The target is a cupin 2 conserved barrel domain protein from the Patescibacteria group: MHEPAPEELWRRKLVDEGFDNVYIWRDAPHAEYHDHSHPFTSAHIILDGEMRVVSEKEGRILRPGDRMDVIAGTIHSVAMGDEGCRYIVAEKH

The starting binder is an antibody Fv: VH: EVQLVQSGAEVKKPGESLKISCKGSGYDFKGYYIGWVRQMPGKGLEWMGIIYPKDSDTRYSPSFQGQVTISADKSISTAYLQWSSLKASDTAMYYCARSKDSPFALDFWGQGTLVTVSS VL: DIVMTQSPDSLAVSLGERATINCKSSQSIFHSLSGKYPLAWYQQKPGQPPKLLIYWASTRASGVPDRFSGSGSGTDFTLTISSLQAEDVAVYYCQQGFFMLLTFGQGTKVEIK

Co-folded model of the target and the binder:
């Protein structure tokens, strides 16, 4: 008997919130994503490692268990920590 | 410099087991994915699966799920691909490759291991 | 499963002329957090392992001549060799890496006309 993985619990919650595309992603140490936006809202939940996100001129460091949503059209940039980062992405189309 | 060195060519019979290896050097082995790619004689590239050696997170192509086992021993910077019972259709070149950063681009490739399975 | 379809299957181009290879994905491979497409191109010469040319659809890998360029968006991607050289004779593959599930296109053989 295995307890549900953290990502399975989050997937159920995110589907209940109206997200329709949920997947897991892992980035290498120090990976960087420069300013960009997209026309749909996305949610991000950190599973392992660390991610720094800059959105609307405000930066946050996200650690396992932290959640950050990017509202449709919001410009954001990202940098991964020394151990990389594994996270859930959910999209609301 | 990054290197991936694979174990030597194998000649096997159907039903035999096999474990081939891929040893990485020149980088922090456990912090990057290692993927396995099959190329059958005269055919294209087929992704088999990928492993993150630090935590052994492993993902298989649906075509290879249950057909092979991918593993790693991060203490000796080595990834493995293994079969419990080879088939003649497993005759192919097998490459290991390192995933480059986030887009899962395979930026460093081993030299390949030719596996020949025939009766 | 995301299917990657290349066209053409083979291509003959005169030295110094432009070669164009297309790759189409069966569904979007847009990675929202990066704003990019995890789409790579590889070159494979006979008897050699593949060599990475392009990643993130348009970023040239280190040491790759600038005659190689990648472009595209949505589901349609292109590899361009602006002036074909003799050493560019090879099979070219596109590959998507969305959600850690990689798939290759079937390959395009490029030859000198």
């Amino acid at each position: 008997m295995h307890e549900p993985a953290p990502e399975e619990l989050w997937r159920r919650k995110l589907v209940d919130e109206g997200f329709d595309n949920v997947y897991i992603w892992r980035d290498a140490p120090h990976a960087e994503y420069h300013d960009h936006s997209h026309p749909f809202t996305s949610a991000h939940i950190i599973l392992d490692g660390e991610m720094r996100v800059v959105s609307e001129k405000e930066g946050r460091i996200l650690r396992p268990g932290d959640r950050m949503d990017v509202i449709a059209g919001t410009i954001h940039s990202v940098a991964m920590g020394d151990e990389g980062c594994r996270y859930i992405v959910a999209e609301k189309h | 410099e990054v290197q991936l060195v694979q174990s030597g060519a194998e000649v096997k019979k159907p039903g035999e087991s096999l474990k081939i290896s891929c040893k990485g050097s020149g980088y922090d082995f456990k912090g990057y994915y290692i993927g396995w790619v099959r190329q059958m004689p005269g055919k294209g590239l087929e992704w088999m699966g990928i492993i993150y050696p630090k935590d052994s997170d492993t993902r298989y192509s649906p075509s290879f799920q249950g057909q092979v086992t991918i593993s790693a021993d991060k203490s000796i910077s080595t990834a493995y691909l293994q079969w419990s019972s080879l088939k003649a259709s497993d005759t192919a070149m097998y490459y290991c490759a390192r995933s480059k950063d986030s887009p899962f681009a395979l930026d460093f490739w081993g030299q390949g291991t030719l596996v020949t399975v025939s009766s | 499963d995301i299917v990657m379809t290349q066209s053409p299957d083979s291509l003959a181009v005169s030295l110094g002329e432009r070669a164009t290879i297309n790759c189409k994905s069966s569904q979007s491979i847009f990675h929202s957090l990066s704003g990019k497409y995890p789409l790579a191109w590889y070159q494979q010469k006979p008897g050699q392992p593949p060599k990475l040319l392009i990643y993130w659809a348009s970023t040239r890998a280190s040491g790759v001549p600038d005659r190689f360029s990648g472009s595209g968006s949505g589901t349609d991607f292109t590899l361009t060799i602006s002036s074909l050289q003799a050493e560019d004779v090879a099979v070219y593959y596109c590959q998507q890496g969305f959600f850690m599930l990689l798939t290759f296109g079937q390959g395009t053989k490029v030859e000198i006309k």

The site spans strand residues, including Tyr23, Trp25, Arg26, Tyr33 and Tyr87, and loop residues such as His36, His38 and Phe40. Binder residues carry H: for the heavy chain or L: for the light, target residues have no prefix, and numbering runs sequentially along each chain. All structures and binding effects here are computed and would need confirming by experiment. Each variant is compared with the working design, the best so far.

H:Asp57 in CDR-H2 forms a salt bridge with Arg26. Does H:Asp57Glu weaken predicted binding? No, binding looks about the same, and the working design stays. Glutamate keeps the bridge, suggesting that either length of acidic side chain can reach the arginine.

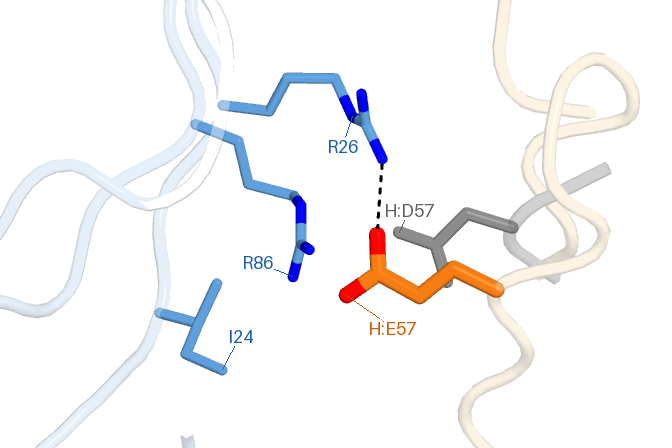
H:Asp57Glu beside Ile24, Arg26 and Arg86, with the old side chain gray, the new one orange and target residues blue. These views use one predicted model apiece and draw its polar contacts as dashes; the text follows the consensus of the predictions, so the two can differ.

L:His31 in CDR-L1 lies against Tyr23, Trp25 and Tyr33. Is the antibody a worse binder after L:His31Trp? Yes, it is predicted to bind far worse, and no reliable bound structure emerges. Tryptophan's double ring is probably too large for this aromatic enclosure.

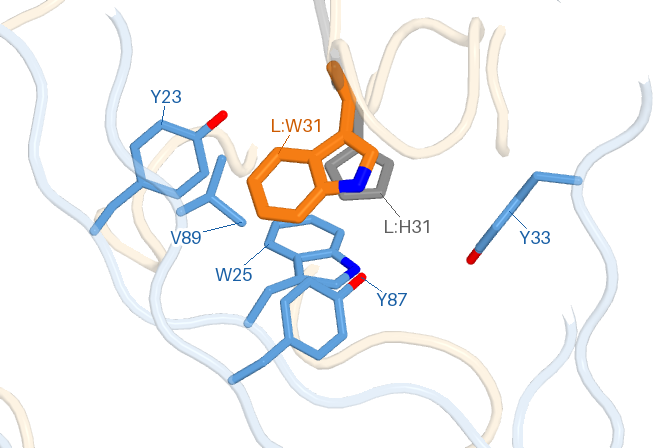
L:His31Trp among Tyr23, Trp25, Tyr33 and Tyr87.

Next door, L:Ser32 touches His38 and Phe40 and hydrogen-bonds to Glu91, with a backbone hydrogen bond to His36. Is the L:Ser32Asn variant a tighter or a looser binder? Much looser, by prediction, and its position on the target is uncertain. Asparagine can also hydrogen-bond, but its amide may not fit where the small hydroxyl does.

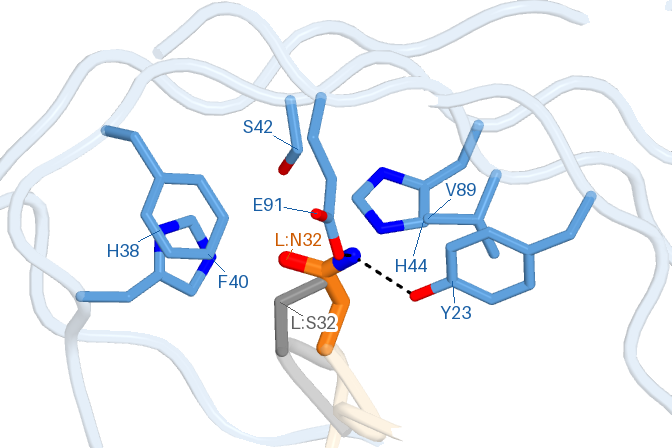
L:Ser32Asn near His38, Phe40 and Glu91.

H:Ser102 in CDR-H3 hydrogen-bonds to Asp27, L:Phe30 rests on His38 and Phe40, and L:Gly35 makes a backbone hydrogen bond to His36. Should a variant combining H:Ser102Arg, L:Phe30Leu and L:Gly35Asn keep, gain or lose binding? It is likely to lose a great deal, and it cannot be placed with confidence. Crowding by arginine, loss of an aromatic ring or a less flexible CDR-L1 could each contribute.

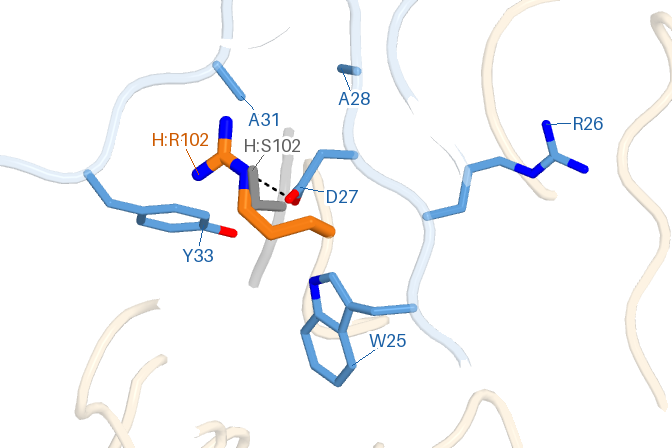
H:Ser102Arg near Trp25, Arg26 and Asp27.

L:Phe99 in CDR-L3 leans on Tyr23. Is L:Phe99Ala bad news for binding? No, good news: predicted binding rises, and this becomes the working design. Alanine still touches Tyr23, so the ring appears dispensable. Removing it may ease the fit, though the contacts alone do not explain the gain.

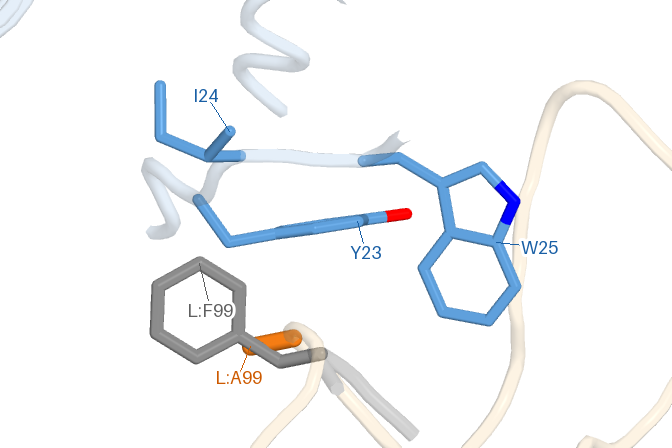
L:Phe99Ala beside Tyr23, Ile24 and Trp25.

In this design L:His31 hydrogen-bonds to Tyr87 as well as touching Tyr23, Trp25 and Tyr33. What is the expected effect of L:His31Phe? It is expected to diminish binding, so histidine stays. Phenylalanine contacts all these rings but cannot make the hydrogen bond. Some contacts appear elsewhere, while the bonds from L:Gly35 to His36 and from H:Tyr33 to Arg26 vanish. Taken with the tryptophan result, this suggests a need for a compact, polar ring.

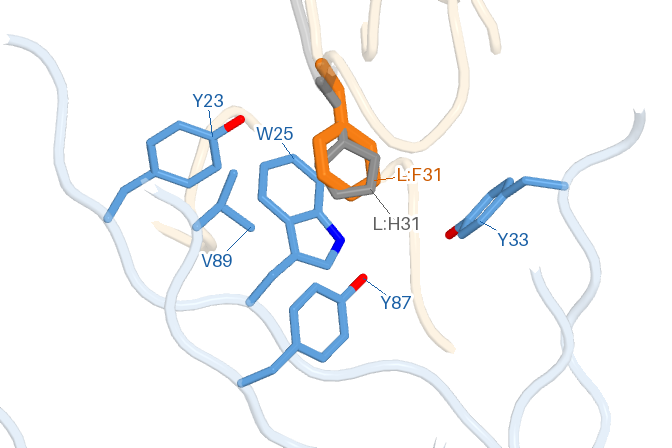
L:His31Phe among Tyr23, Trp25, Tyr33 and Tyr87.

L:Ser34, also in CDR-L1, sits against the target's Tyr33. Does L:Ser34Gly weaken binding? No, it is predicted to strengthen it, and glycine is carried forward. Glycine only grazes Tyr33 and His36, but L:His31 gains hydrogen bonds to Tyr23 and Tyr33 and packs against Tyr87. A smaller, more flexible residue probably lets the loop seat its histidine better.

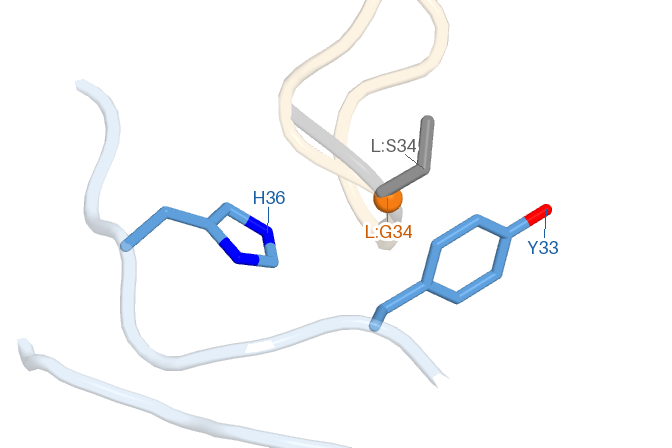
L:Ser34Gly beside Tyr33 and His36.

H:Asp55 and H:Asp57 both form salt bridges with Arg26, although H:Asp55 also lies near the like-charged Asp48. L:Gly34 makes only glancing contact. Is the antibody a worse binder after H:Asp55Asn, H:Asp57Gln and L:Gly34Arg together? Yes, far worse in the prediction, which yields no trustworthy complex. Neutral amides cannot form salt bridges, and arginine may crowd CDR-L1, but these effects cannot be separated.

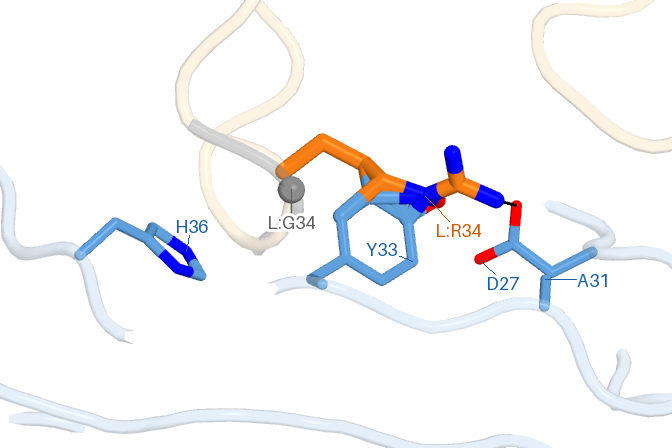
L:Gly34Arg near Asp27, Tyr33 and His36.

L:Leu33 nestles among His44, Met51, Val78 and Tyr87, with a backbone hydrogen bond to His36. L:Gly34 skims Tyr33 and His36, and L:Phe98 in CDR-L3 lies on Tyr23. With L:Leu33Ile, L:Gly34Asp and L:Phe98Tyr, is the variant tighter or looser? It is predicted to be much looser. Isoleucine keeps leucine's contacts and adds a backbone hydrogen bond to His76, and tyrosine hydrogen-bonds to Asn21 and Glu91. However, aspartate sits near the negative Asp27, and L:His31 loses Tyr33 while gaining a bond to Trp25. Charge repulsion and a shifted loop plausibly outweigh the new bonds, though no replacement can be singled out.

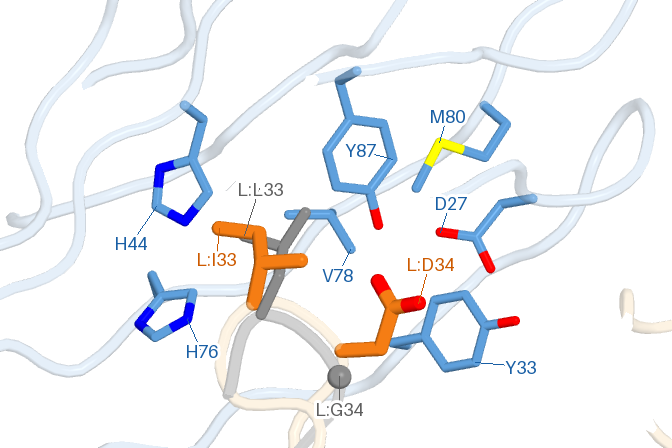
L:Leu33Ile and L:Gly34Asp amid Asp27, Tyr33, His44, Val78 and Tyr87.

H:Gly31 in CDR-H1 has no lasting target contact, H:Asp101 in CDR-H3 just brushes Ala28, and L:Phe98 lies on Tyr23. Should H:Gly31Tyr, H:Asp101Lys and L:Phe98Tyr together keep, gain or lose binding? They are likely to gain it, and all three enter the working design. H:Tyr31 reaches Pro29 and Glu83, L:Tyr98 keeps Tyr23 and hydrogen-bonds to Asn21, and L:His31 adds a bond to Trp25. H:Lys101 finds no steady partner. The tyrosines may help by extending the interface, but the credit belongs to the set.

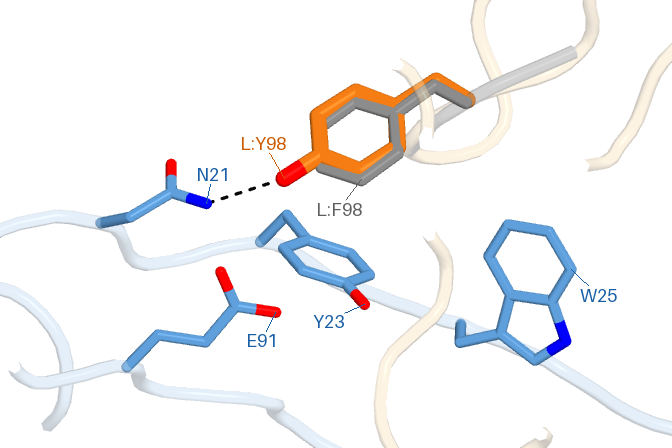
L:Phe98Tyr near Asn21, Tyr23, Trp25 and Glu91.

H:Leu106 in CDR-H3 makes no consistent contact with the target. Is H:Leu106Phe bad news for binding? Yes, predicted binding suffers, and leucine stays. Phenylalanine does not engage the target either, so the contacts offer no explanation. The larger ring might disturb packing within the antibody.

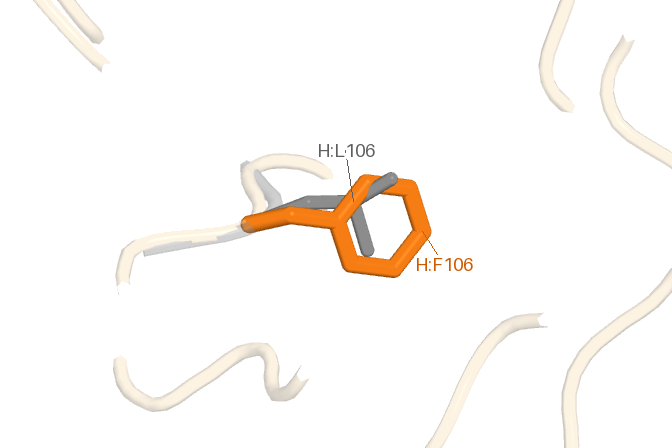
H:Leu106Phe, with no target residue close enough to draw.

L:Met100 in CDR-L3 rests against Ile24 and Trp25. What is the expected effect of L:Met100Phe? It is expected to reduce binding and is not kept. The ring retains Trp25 but trades Ile24 for Arg26. A flexible methionine may follow this strand's surface better than a rigid ring can.

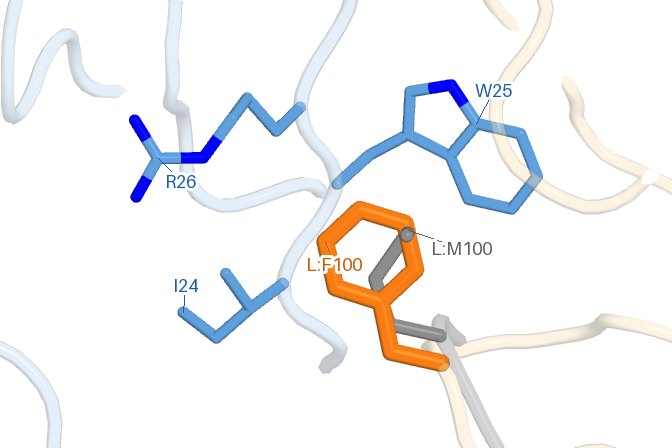
L:Met100Phe beside Ile24, Trp25 and Arg26.

H:Tyr33 in CDR-H1 both packs against Arg26 and hydrogen-bonds to it. Does H:Tyr33Phe weaken predicted binding? No, binding looks essentially unaffected, and the working design keeps tyrosine. Phenylalanine retains the packing without the hydrogen bond. Elsewhere, L:Met100 picks up Arg26 and L:His31 loses its bond to Trp25. The hydroxyl seems to add little here.

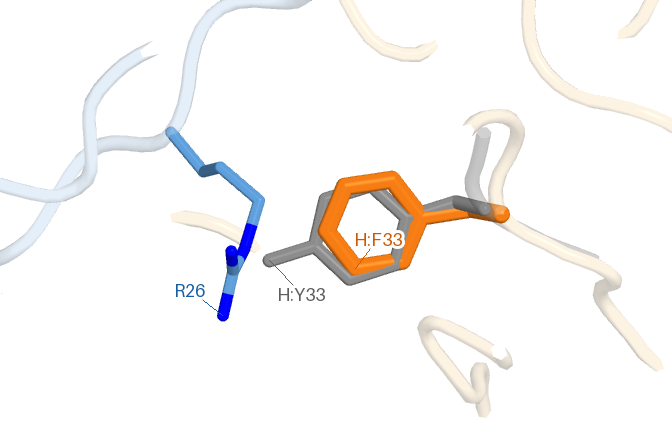
H:Tyr33Phe beside Arg26.

L:His31 now hydrogen-bonds to Tyr23, Trp25, Tyr33 and Tyr87. L:Ser32 bonds to Tyr23, His36 and Glu91 while touching His38 and Phe40, and L:Tyr98 engages Asn21 and Tyr23. Is the antibody a worse binder after L:His31Trp, L:Ser32Thr and L:Tyr98Ile? Yes, it is predicted to bind far worse, with no dependable binding arrangement. Tryptophan alone was very damaging earlier and may be enough to explain this, leaving the effects of threonine and isoleucine unknown.

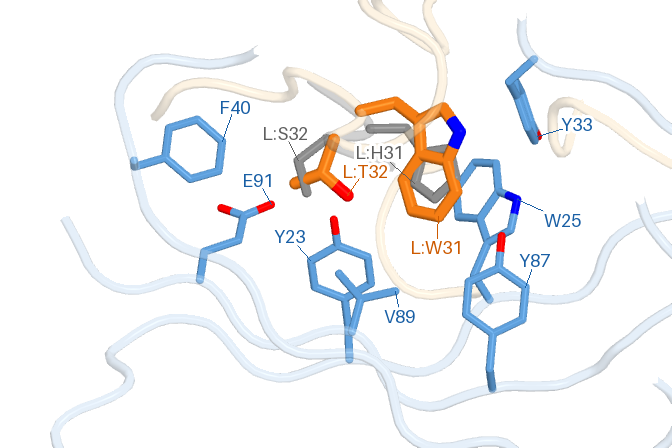
L:Ser32Thr and L:His31Trp among Tyr23, Trp25, Tyr33, Phe40, Tyr87 and Glu91.

H:Tyr31 covers Pro29 and Glu83, L:Gly34 lightly meets Tyr33 and His36, and L:Tyr98 contacts Asn21 and Tyr23. Is the variant with H:Tyr31Glu, L:Gly34Met and L:Tyr98Glu tighter or looser? Far looser, as modelled, and how it would sit is unclear. The glutamates remove aromatic surface and could bring negative charge near Glu83 and Glu91, while methionine adds bulk to CDR-L1. Any of these could contribute.

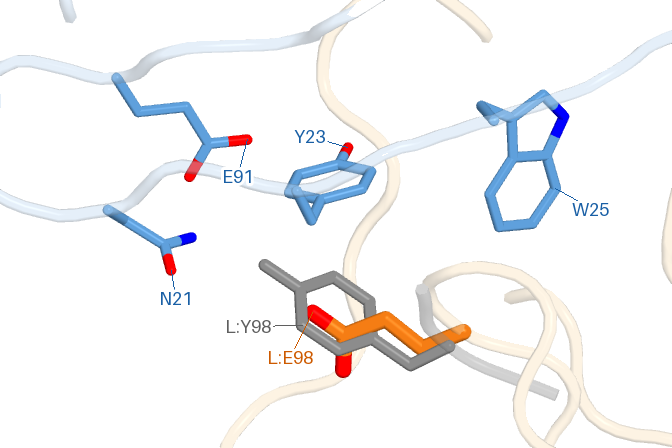
L:Tyr98Glu laid onto the working design's pose, near Asn21, Tyr23, Trp25 and Glu91.

The best design overall carries H:Gly31Tyr, H:Asp101Lys, L:Ser34Gly, L:Phe98Tyr and L:Phe99Ala. It is predicted to bind far better than the starting antibody, and its interface is modelled with confidence.

Its sequence is: VH: EVQLVQSGAEVKKPGESLKISCKGSGYDFKYYYIGWVRQMPGKGLEWMGIIYPKDSDTRYSPSFQGQVTISADKSISTAYLQWSSLKASDTAMYYCARSKKSPFALDFWGQGTLVTVSS VL: DIVMTQSPDSLAVSLGERATINCKSSQSIFHSLGGKYPLAWYQQKPGQPPKLLIYWASTRASGVPDRFSGSGSGTDFTLTISSLQAEDVAVYYCQQGYAMLLTFGQGTKVEIK

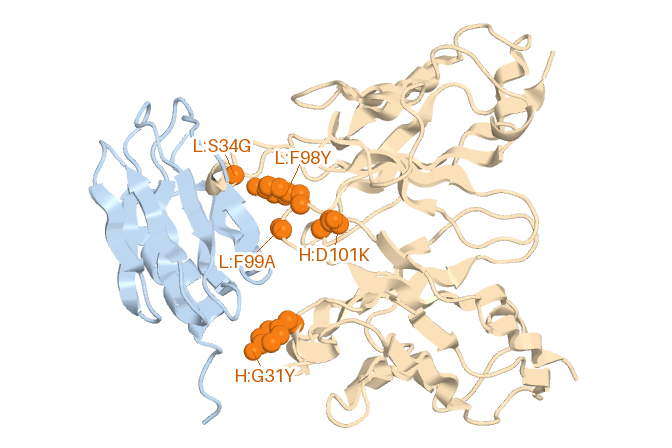
The whole final complex, with the target pale blue, the binder pale orange and side chains that differ from the start shown as orange spheres.

Against this target, the predictions favor a closely fitted CDR-L1: histidine at L:31 to hydrogen-bond among the aromatic residues, a small serine at L:32 near Glu91, and glycine at L:34. L:Leu33 fills the pocket by Met51 and Val78, although it is never varied alone. In CDR-L3 they favor a small residue at L:99 and flexible methionine at L:100. Tyrosines at L:98 and H:31 are favored as part of a set with H:Lys101.

The heavy chain surrounds Arg26 with acids at H:55 and H:57 and a ring at H:33. Aspartate and glutamate fare alike at H:57, as do tyrosine and phenylalanine at H:33. The predictions argue against larger side chains at L:31 and L:32, and against phenylalanine at L:100 or H:106. On the weaker evidence of combined replacements, they also discourage bulk or charge at L:34, neutralizing the partners of Arg26, and placing acids near the target's own.